Client: How does a binder grip a site where greasy side chains lie across a β-sheet, bordered by charges and backbone groups that need polar partners? My target is a tail fiber protein.

Its sequence is: MAAGLQCFDAQGRLTLDVTDRMGRVVGSVLTGNNAGDITDSGMSYGDPWFMVVLQPGQSEGYFYQGGAVVTKWRPAVTINGNNISWTAGVPSLLIYGVY

My starting minibinder, 82 residues long, is: DEPLEAIISAELFEQFRRRHPRLASFDRLVAFLMRIVREARRALGSRRPIRLRLEPGPGMSRRAFRRFAALVRRVQRRAAAQ

Co-folded model of the target and the binder:
Amino acid sequence: MAAGLQCFDAQGRLTLDVTDRMGRVVGSVLTGNNAGDITDSGMSYGDPWFMVVLQPGQSEGYFYQGGAVVTKWRPAVTINGNNISWTAGVPSLLIYGVY
Amino acid sequence: DEPLEAIISAELFEQFRRRHPRLASFDRLVAFLMRIVREARRALGSRRPIRLRLEPGPGMSRRAFRRFAALVRRVQRRAAAQ
């Protein structure tokens, strides 16, 4: 059975937890209102995953603004190798990592 | 206090389950998601409840979706207790 091993970076973030084996958080980013991307070499160490958390006070749906209906949805996220990209959408925290 | 909306892509978890079936036990997935929920609260500086929303992947079977929905409900209950 697997022994416990936890590794932390200089900022105290958990980088490895062999007792969980599900993976680790590589990083996070605030997406803001616009499309964007980041490159993080930590994504090269396993299979990717992500989770999107809308920032406090944000919601999805159809809104009336300036005489028009505006659609607001969470960012769509694409991971390609070390690059994590997202579409314009509701400002969110994007948490990403590898298994 | 409005909950934080956390969106989980079921397709990525299904891909992990297919590639690493021995590592993807229900309890490990719950513990993993609970850790990510805690990190999200810390990073956002928020004590708001978190509401999890599971998004299905293309072609996901009804059985696979129900499995992940049960996982998400378990995580939701644990997060609400904290």

Consultant: It has to cover the nonpolar surface while satisfying the polar groups it shields from water. Every structure and binding effect we discuss is computed, not measured.

In the starting model, the binder's first strand pairs with the backbone of target Val52 and Leu54. Its first two helices cover target residues including Trp49, Met51 and Leu93, with salt bridges around the edges. Each variant is compared with the template, meaning the best design so far.

Client: Binder Arg35, in the second helix, forms a salt bridge with target Asp20 and a hydrogen bond to the backbone of target Gly23. What does Arg35 to Gln do?

Consultant: It is predicted to stabilize the complex, so Gln35 enters the template. Glutamine bonds to the target backbone at both Gly23 and Val25, probably helped by an amide that can both donate and accept hydrogen bonds. Binder Arg28 takes over the salt bridge and binder Glu39 reaches target Ser28, though some packing on target Met22 and Val52 disappears.

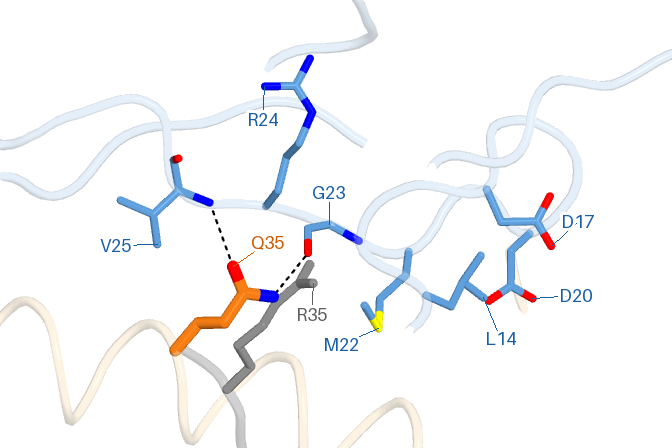
Arg35 to Gln, with the old side chain gray, the new one orange, and target residues including Asp20, Gly23 and Val25 blue. Each close-up shows one of several predicted models, with close polar atoms joined by dashes; the description keeps to bonds found in a majority of the models.

Client: Binder Glu39 lies against target Val25, Ser28 and Ile95, hydrogen bonding to the serine. How about Glu39 to Asn?

Consultant: The prediction is a less stable complex. Asparagine retains only the Val25 contact, and binder Gln35 loses its bond to target Gly23. The shorter side chain probably cannot reach the serine.

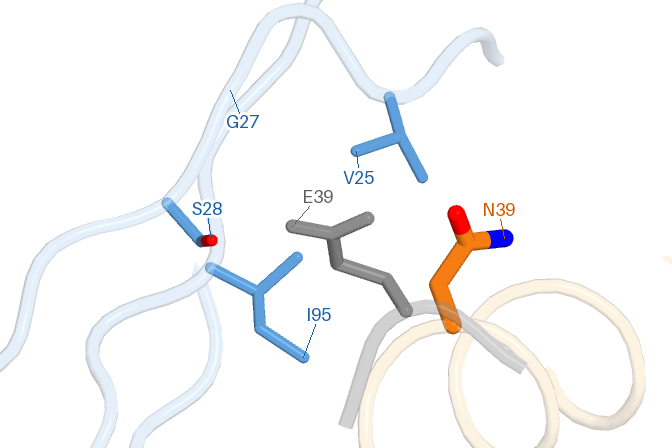
Glu39 to Asn beside target Val25, Ser28 and Ile95.

Client: Binder Ile36 rests on target Trp49 and Met51. What follows from Ile36 to Asp?

Consultant: This is predicted to destabilize the complex greatly. No reliable bound arrangement emerges, so the new contacts are unknown. The likely cost is stripping water from a charge and burying it against nonpolar side chains.

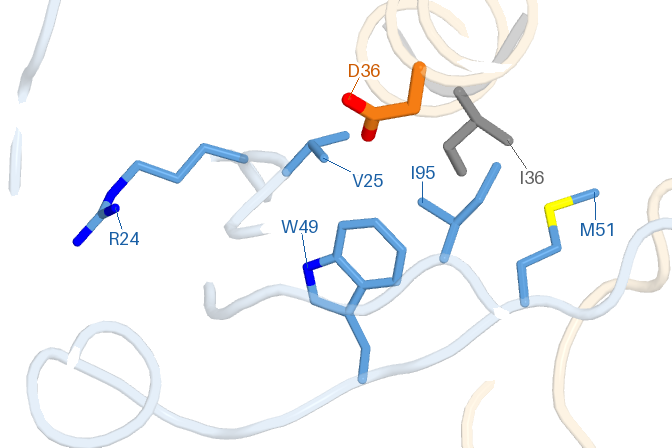
Ile36 to Asp, overlaid on the template's pose, near target Trp49, Met51 and Ile95.

Client: In the binder's first strand, Ala6 touches target Val53. What about Ala6 to Leu?

Consultant: That replacement is expected to destabilize the complex. Leucine touches the same valine, while elsewhere binder Ile36 gains target Ile95 and binder Arg28 loses its salt bridge to target Asp20. The extra bulk finds no new partner and may shift the binder.

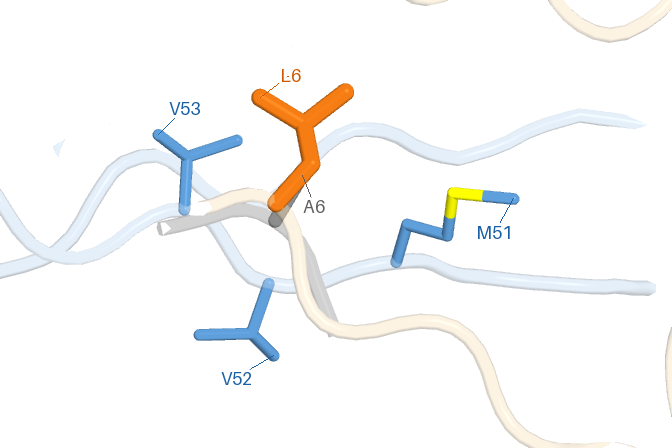
Ala6 to Leu alongside target Met51, Val52 and Val53.

Client: Binder Ile7 pairs with the backbone of target Val52 and leans on target Leu54 and Arg74. How does Ile7 to Val fare?

Consultant: Predicted stability falls. The backbone pairing and Arg74 contact survive, but the Leu54 contact goes, suggesting that isoleucine's extra carbon supplies useful reach.

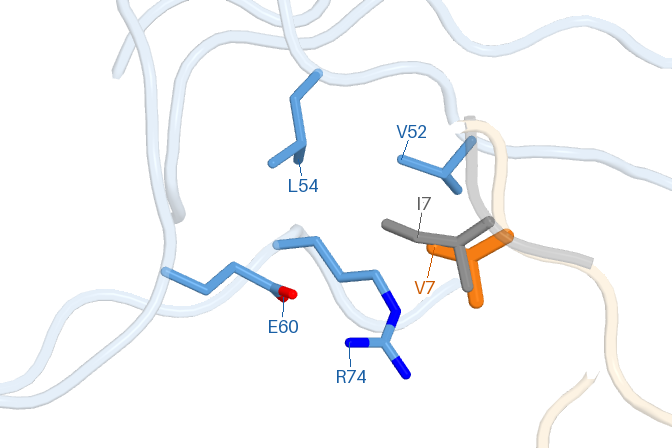
Ile7 to Val with target Val52, Leu54 and Arg74.

Client: Binder Ala31, in the second helix, only grazes target Met22. What happens with Ala31 to Val?

Consultant: The variant is predicted to destabilize the complex. Valine does make fuller contact with the methionine, so the contacts leave this result unexplained.

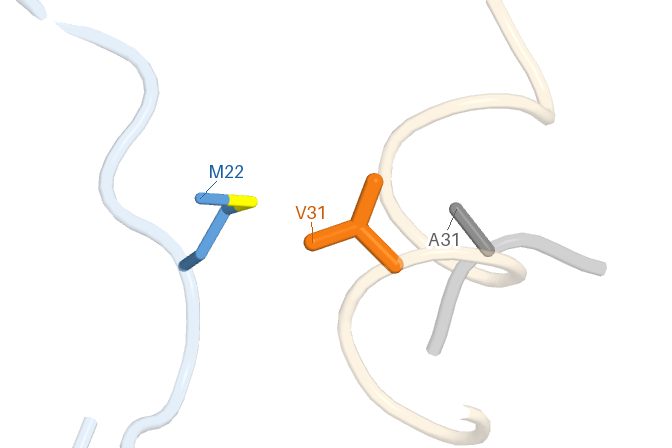
Ala31 to Val next to target Met22.

Client: Back at binder Ile36, on target Trp49 and Met51, what does Ile36 to Val give?

Consultant: It gives a predicted stabilization, and the template now carries Val36. Both target contacts remain, although binder Leu12 loses a backbone hydrogen bond to target Tyr99. No added contact explains the gain, but a smaller nonpolar group may sit here with less strain.

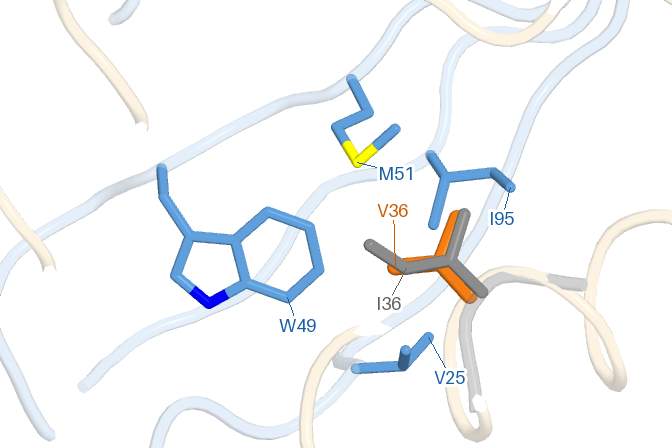
Ile36 to Val near target Val25, Trp49, Met51 and Ile95.

Client: In the loop after the first helix, binder His20 touches target Arg21 and hydrogen bonds to its backbone. And His20 to Trp?

Consultant: The complex is computed to be more stable, so Trp20 is carried forward. Tryptophan keeps the hydrogen bond and now lies against target Tyr99. Binder Gln15 gains a hydrogen bond to that tyrosine and binder Phe32 settles against it, while binder Leu12 leaves target Trp49. The larger ring plausibly organizes a cluster around the tyrosine while still offering an NH donor.

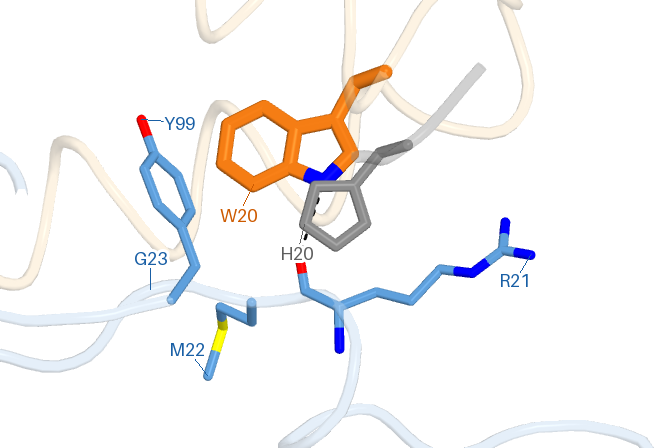
His20 to Trp with target Arg21, Met22 and Tyr99.

Client: Binder Leu12, in the first helix, now sits on target Met51. What is the effect of Leu12 to Ser?

Consultant: A large destabilization is predicted. Serine makes a backbone hydrogen bond to target Tyr99 but gives up Met51, and binder Gln15 loses its hold on the tyrosine. Binder Phe16 and Phe32 pick up contacts, yet these apparently cannot replace leucine's nonpolar bulk.

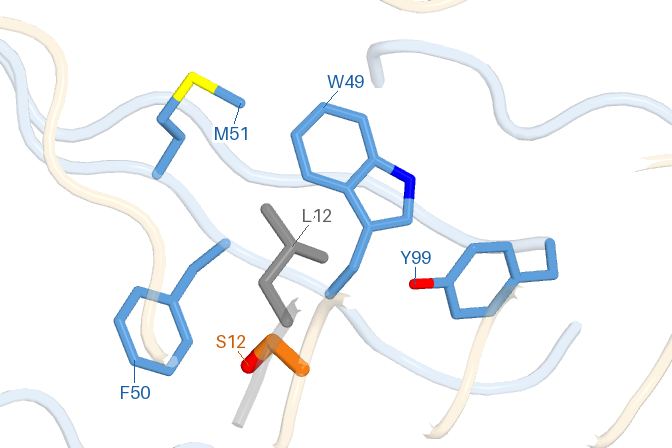
Leu12 to Ser beside target Trp49, Phe50, Met51 and Tyr99.

Client: Near the end of the second helix, binder Ala43 contacts target Leu93. What about Ala43 to Val?

Consultant: Predicted stability is essentially unchanged, and the template keeps alanine. Valine touches target Leu30 as well as Leu93, and binder Leu33 reaches target Met51. There seems to be room here, but little reward for filling it.

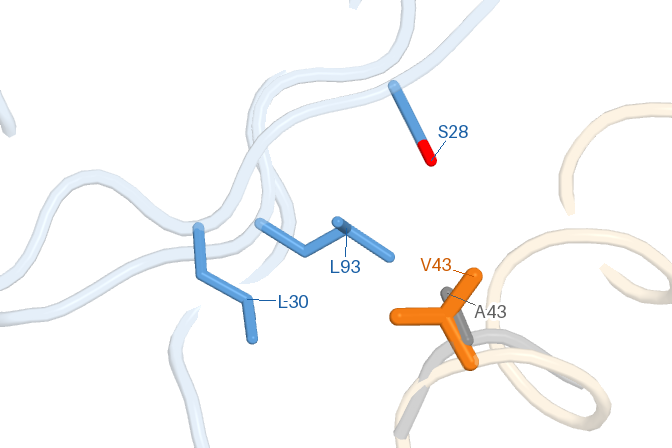
Ala43 to Val near target Ser28, Leu30 and Leu93.

Client: Binder Arg19 lies against target Asp47 and Tyr99, forming a salt bridge with the aspartate. How does Arg19 to Lys compare?

Consultant: It is predicted to destabilize the complex. Lysine preserves the salt bridge and tyrosine contact but no longer nestles against Asp47. Arginine's broad, flat end may provide a fit that charge alone does not.

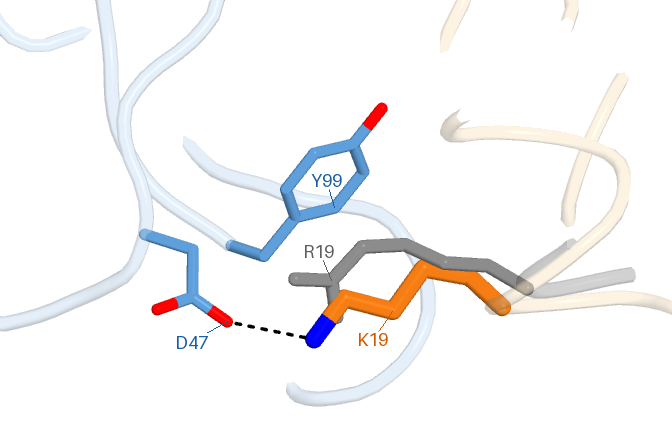
Arg19 to Lys with target Asp47 and Tyr99.

Client: Binder Ser9, in the loop after the first strand, just brushes target Arg74. What does Ser9 to Pro do?

Consultant: The modelled complex is destabilized. Proline meets target Phe50 and Met51, and the first helix gains contacts, but binder Phe32 loses target Tyr99. Proline's constrained backbone may reposition the helices unfavorably.

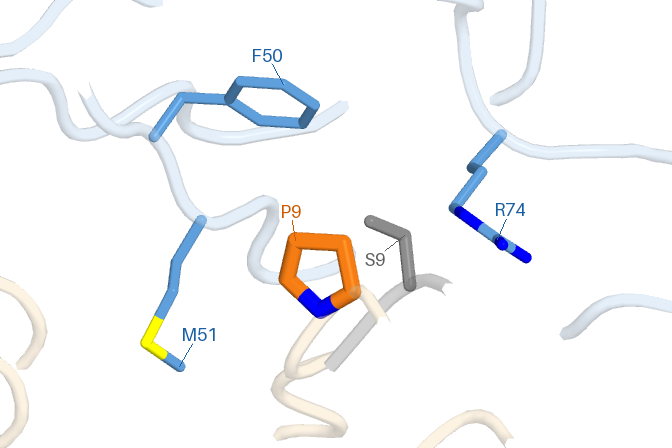
Ser9 to Pro near target Phe50, Met51 and Arg74.

Client: Binder Glu2 has no lasting contact with the target. What comes of Glu2 to Leu?

Consultant: The predicted effect is neutral, so the template stands. Leucine finds no steady partner either, although binder Phe16 gains contact with target Tyr99. This end of the chain probably lies too far out to matter.

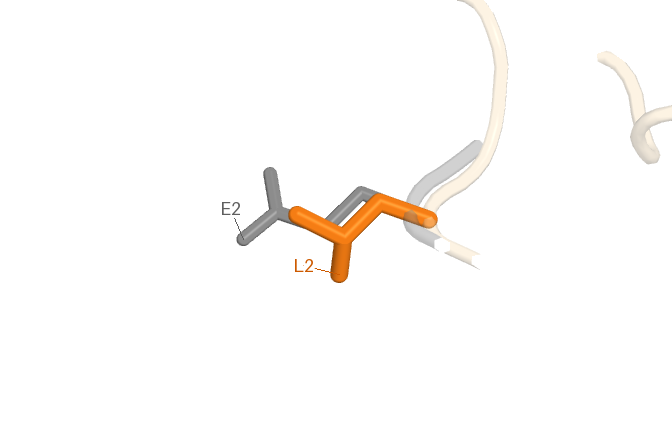
Glu2 to Leu, with no target residue close enough to draw.

Client: Binder Ala40, in the second helix, sits against target Val53. How about Ala40 to Leu?

Consultant: Computed stability drops sharply. Leucine adds target Ile95, but packing is lost between binder Glu5, Ala6 and Leu12 and target Leu54, Val53 and Met51, respectively. It likely acts as a wedge, lifting neighboring parts of the binder away.

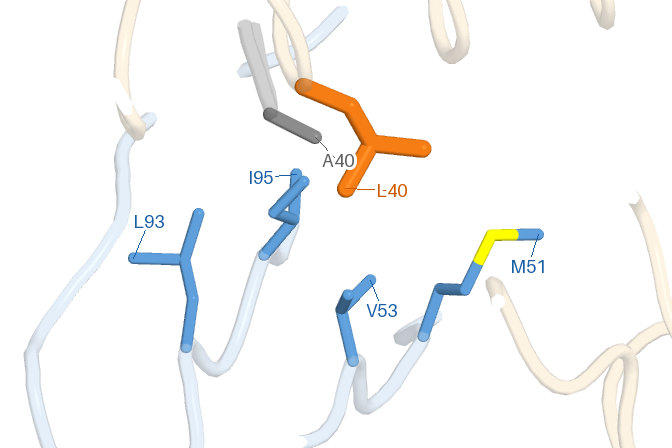
Ala40 to Leu among target Met51, Val53, Leu93 and Ile95.

Client: Binder Glu39 still touches target Val25 and Ile95 and bonds to target Ser28. What happens with Glu39 to Ile?

Consultant: This is predicted to destabilize the complex strongly. Isoleucine holds only Val25. Binder Gln35 also loses its bond to that valine, and binder Phe32 leaves target Tyr99. A branched hydrocarbon cannot hydrogen bond to the serine and may disturb its neighbors.

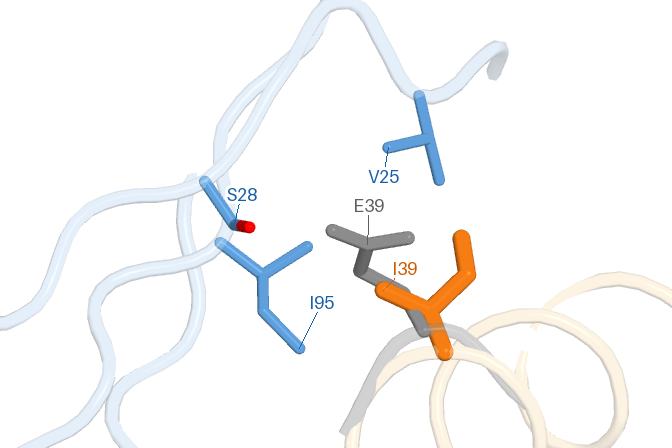
Glu39 to Ile with target Val25, Ser28 and Ile95.

Client: And Glu39 to Met, starting from those same three target contacts?

Consultant: Again, the predicted destabilization is large. Methionine touches only target Val25, and contacts around the first helix rearrange. Asparagine, isoleucine and methionine all lose target Ser28 and Ile95, suggesting that this position needs length and a polar tip together.

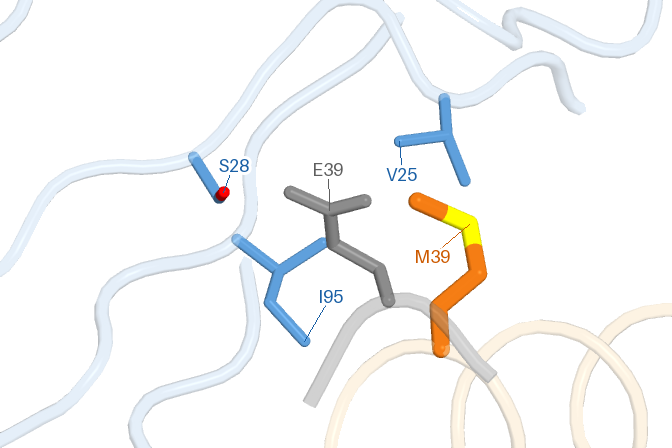
Glu39 to Met near target Val25, Ser28 and Ile95.

Client: Binder Val36 rests on target Trp49 and Met51. What does Val36 to Trp bring?

Consultant: The complex is expected to be far less stable. Tryptophan touches both residues, but binder Arg48 loses target Pro56. Crowding is the likely cause, consistent with the preference for valine over isoleucine.

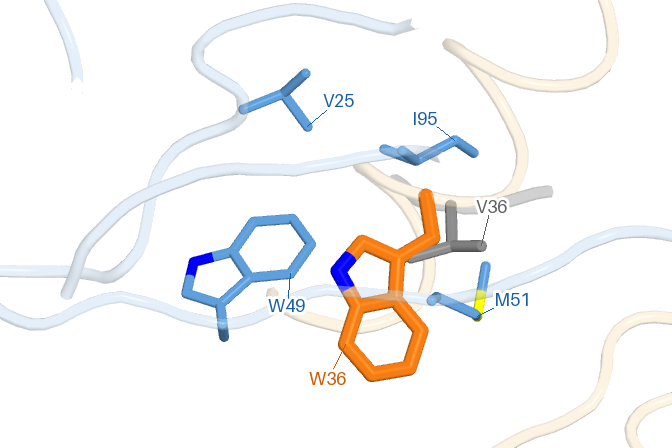
Val36 to Trp beside target Val25, Trp49, Met51 and Ile95.

Client: One helical turn away, binder Phe32 contacts target Gly23, Trp49 and Tyr99. How does Phe32 to Trp fare?

Consultant: It is predicted to destabilize the complex severely. Of those partners only Trp49 remains, and binder Ala6 and Leu12 lose target Val53 and Met51. The larger ring probably cannot settle into the space that phenylalanine occupies.

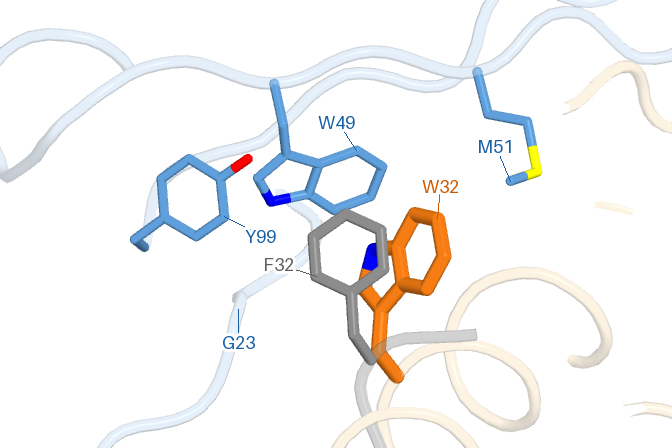
Phe32 to Trp with target Gly23, Trp49, Met51 and Tyr99.

Client: Binder Leu44 touches target Pro56 and Leu93. What about Leu44 to Ile?

Consultant: Predicted stability stays about level, and leucine remains in the template. Isoleucine keeps both partners and adds target Val53, so either nonpolar shape seems acceptable.

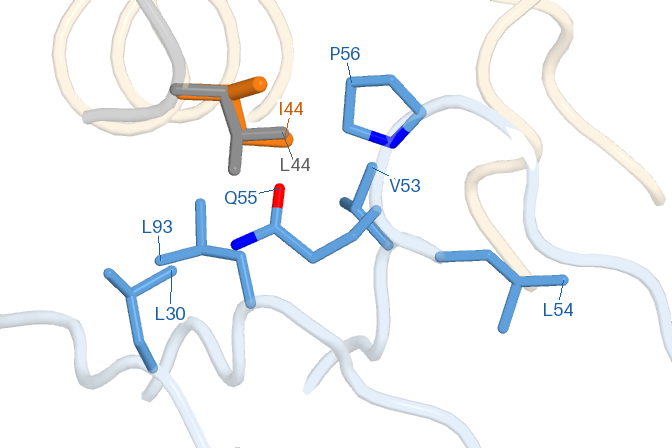
Leu44 to Ile near target Val53, Pro56 and Leu93.

Client: Which design comes out best overall?

Consultant: It is the template carrying Arg35 to Gln, Ile36 to Val and His20 to Trp. It is predicted to form a far more stable complex than the starting design, with a confidently modelled interface.

Its sequence is: DEPLEAIISAELFEQFRRRWPRLASFDRLVAFLMQVVREARRALGSRRPIRLRLEPGPGMSRRAFRRFAALVRRVQRRAAAQ

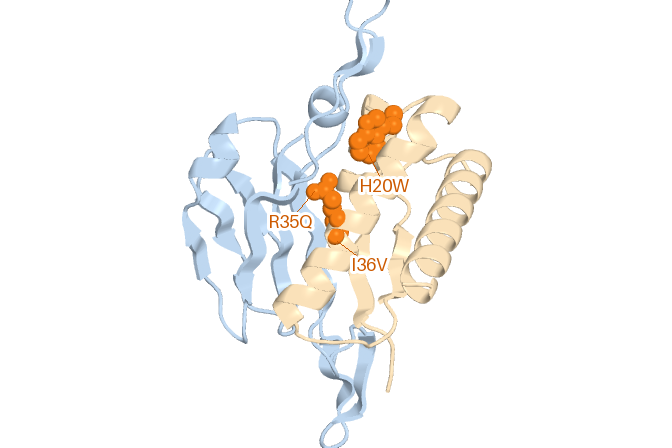
The whole final complex, with the target pale blue, the binder pale orange, and the side chains that differ from the start as orange spheres.

Client: So what does this target want from a binder?

Consultant: The predictions favor a strand paired with target Val52 and Leu54, supported by binder Ile7, and a closely fitted nonpolar surface over target Trp49, Met51 and Val53. On the binder, that means leucine at 12, phenylalanine at 32, compact valine at 36, and small alanines at 6 and 40.

Around that core, they favor polar groups with the reach to meet specific partners: binder Gln35 for the target backbone at Gly23 and Val25, binder Glu39 for target Ser28, and binder Arg19 for target Asp47. Binder Trp20 combines both roles, bonding to the backbone of target Arg21 while covering target Tyr99. Binder positions 2, 43 and 44 tolerate the replacements tried.

The binder changes that the predictions disfavor most are a negative charge at 36, oversized side chains at 32, 36 or 40, a small polar residue at 12, and a nonpolar one at 39. Proline at 9 and valine at 31 also lower predicted stability despite touching more of the target, so an added contact is not enough reason to keep a replacement.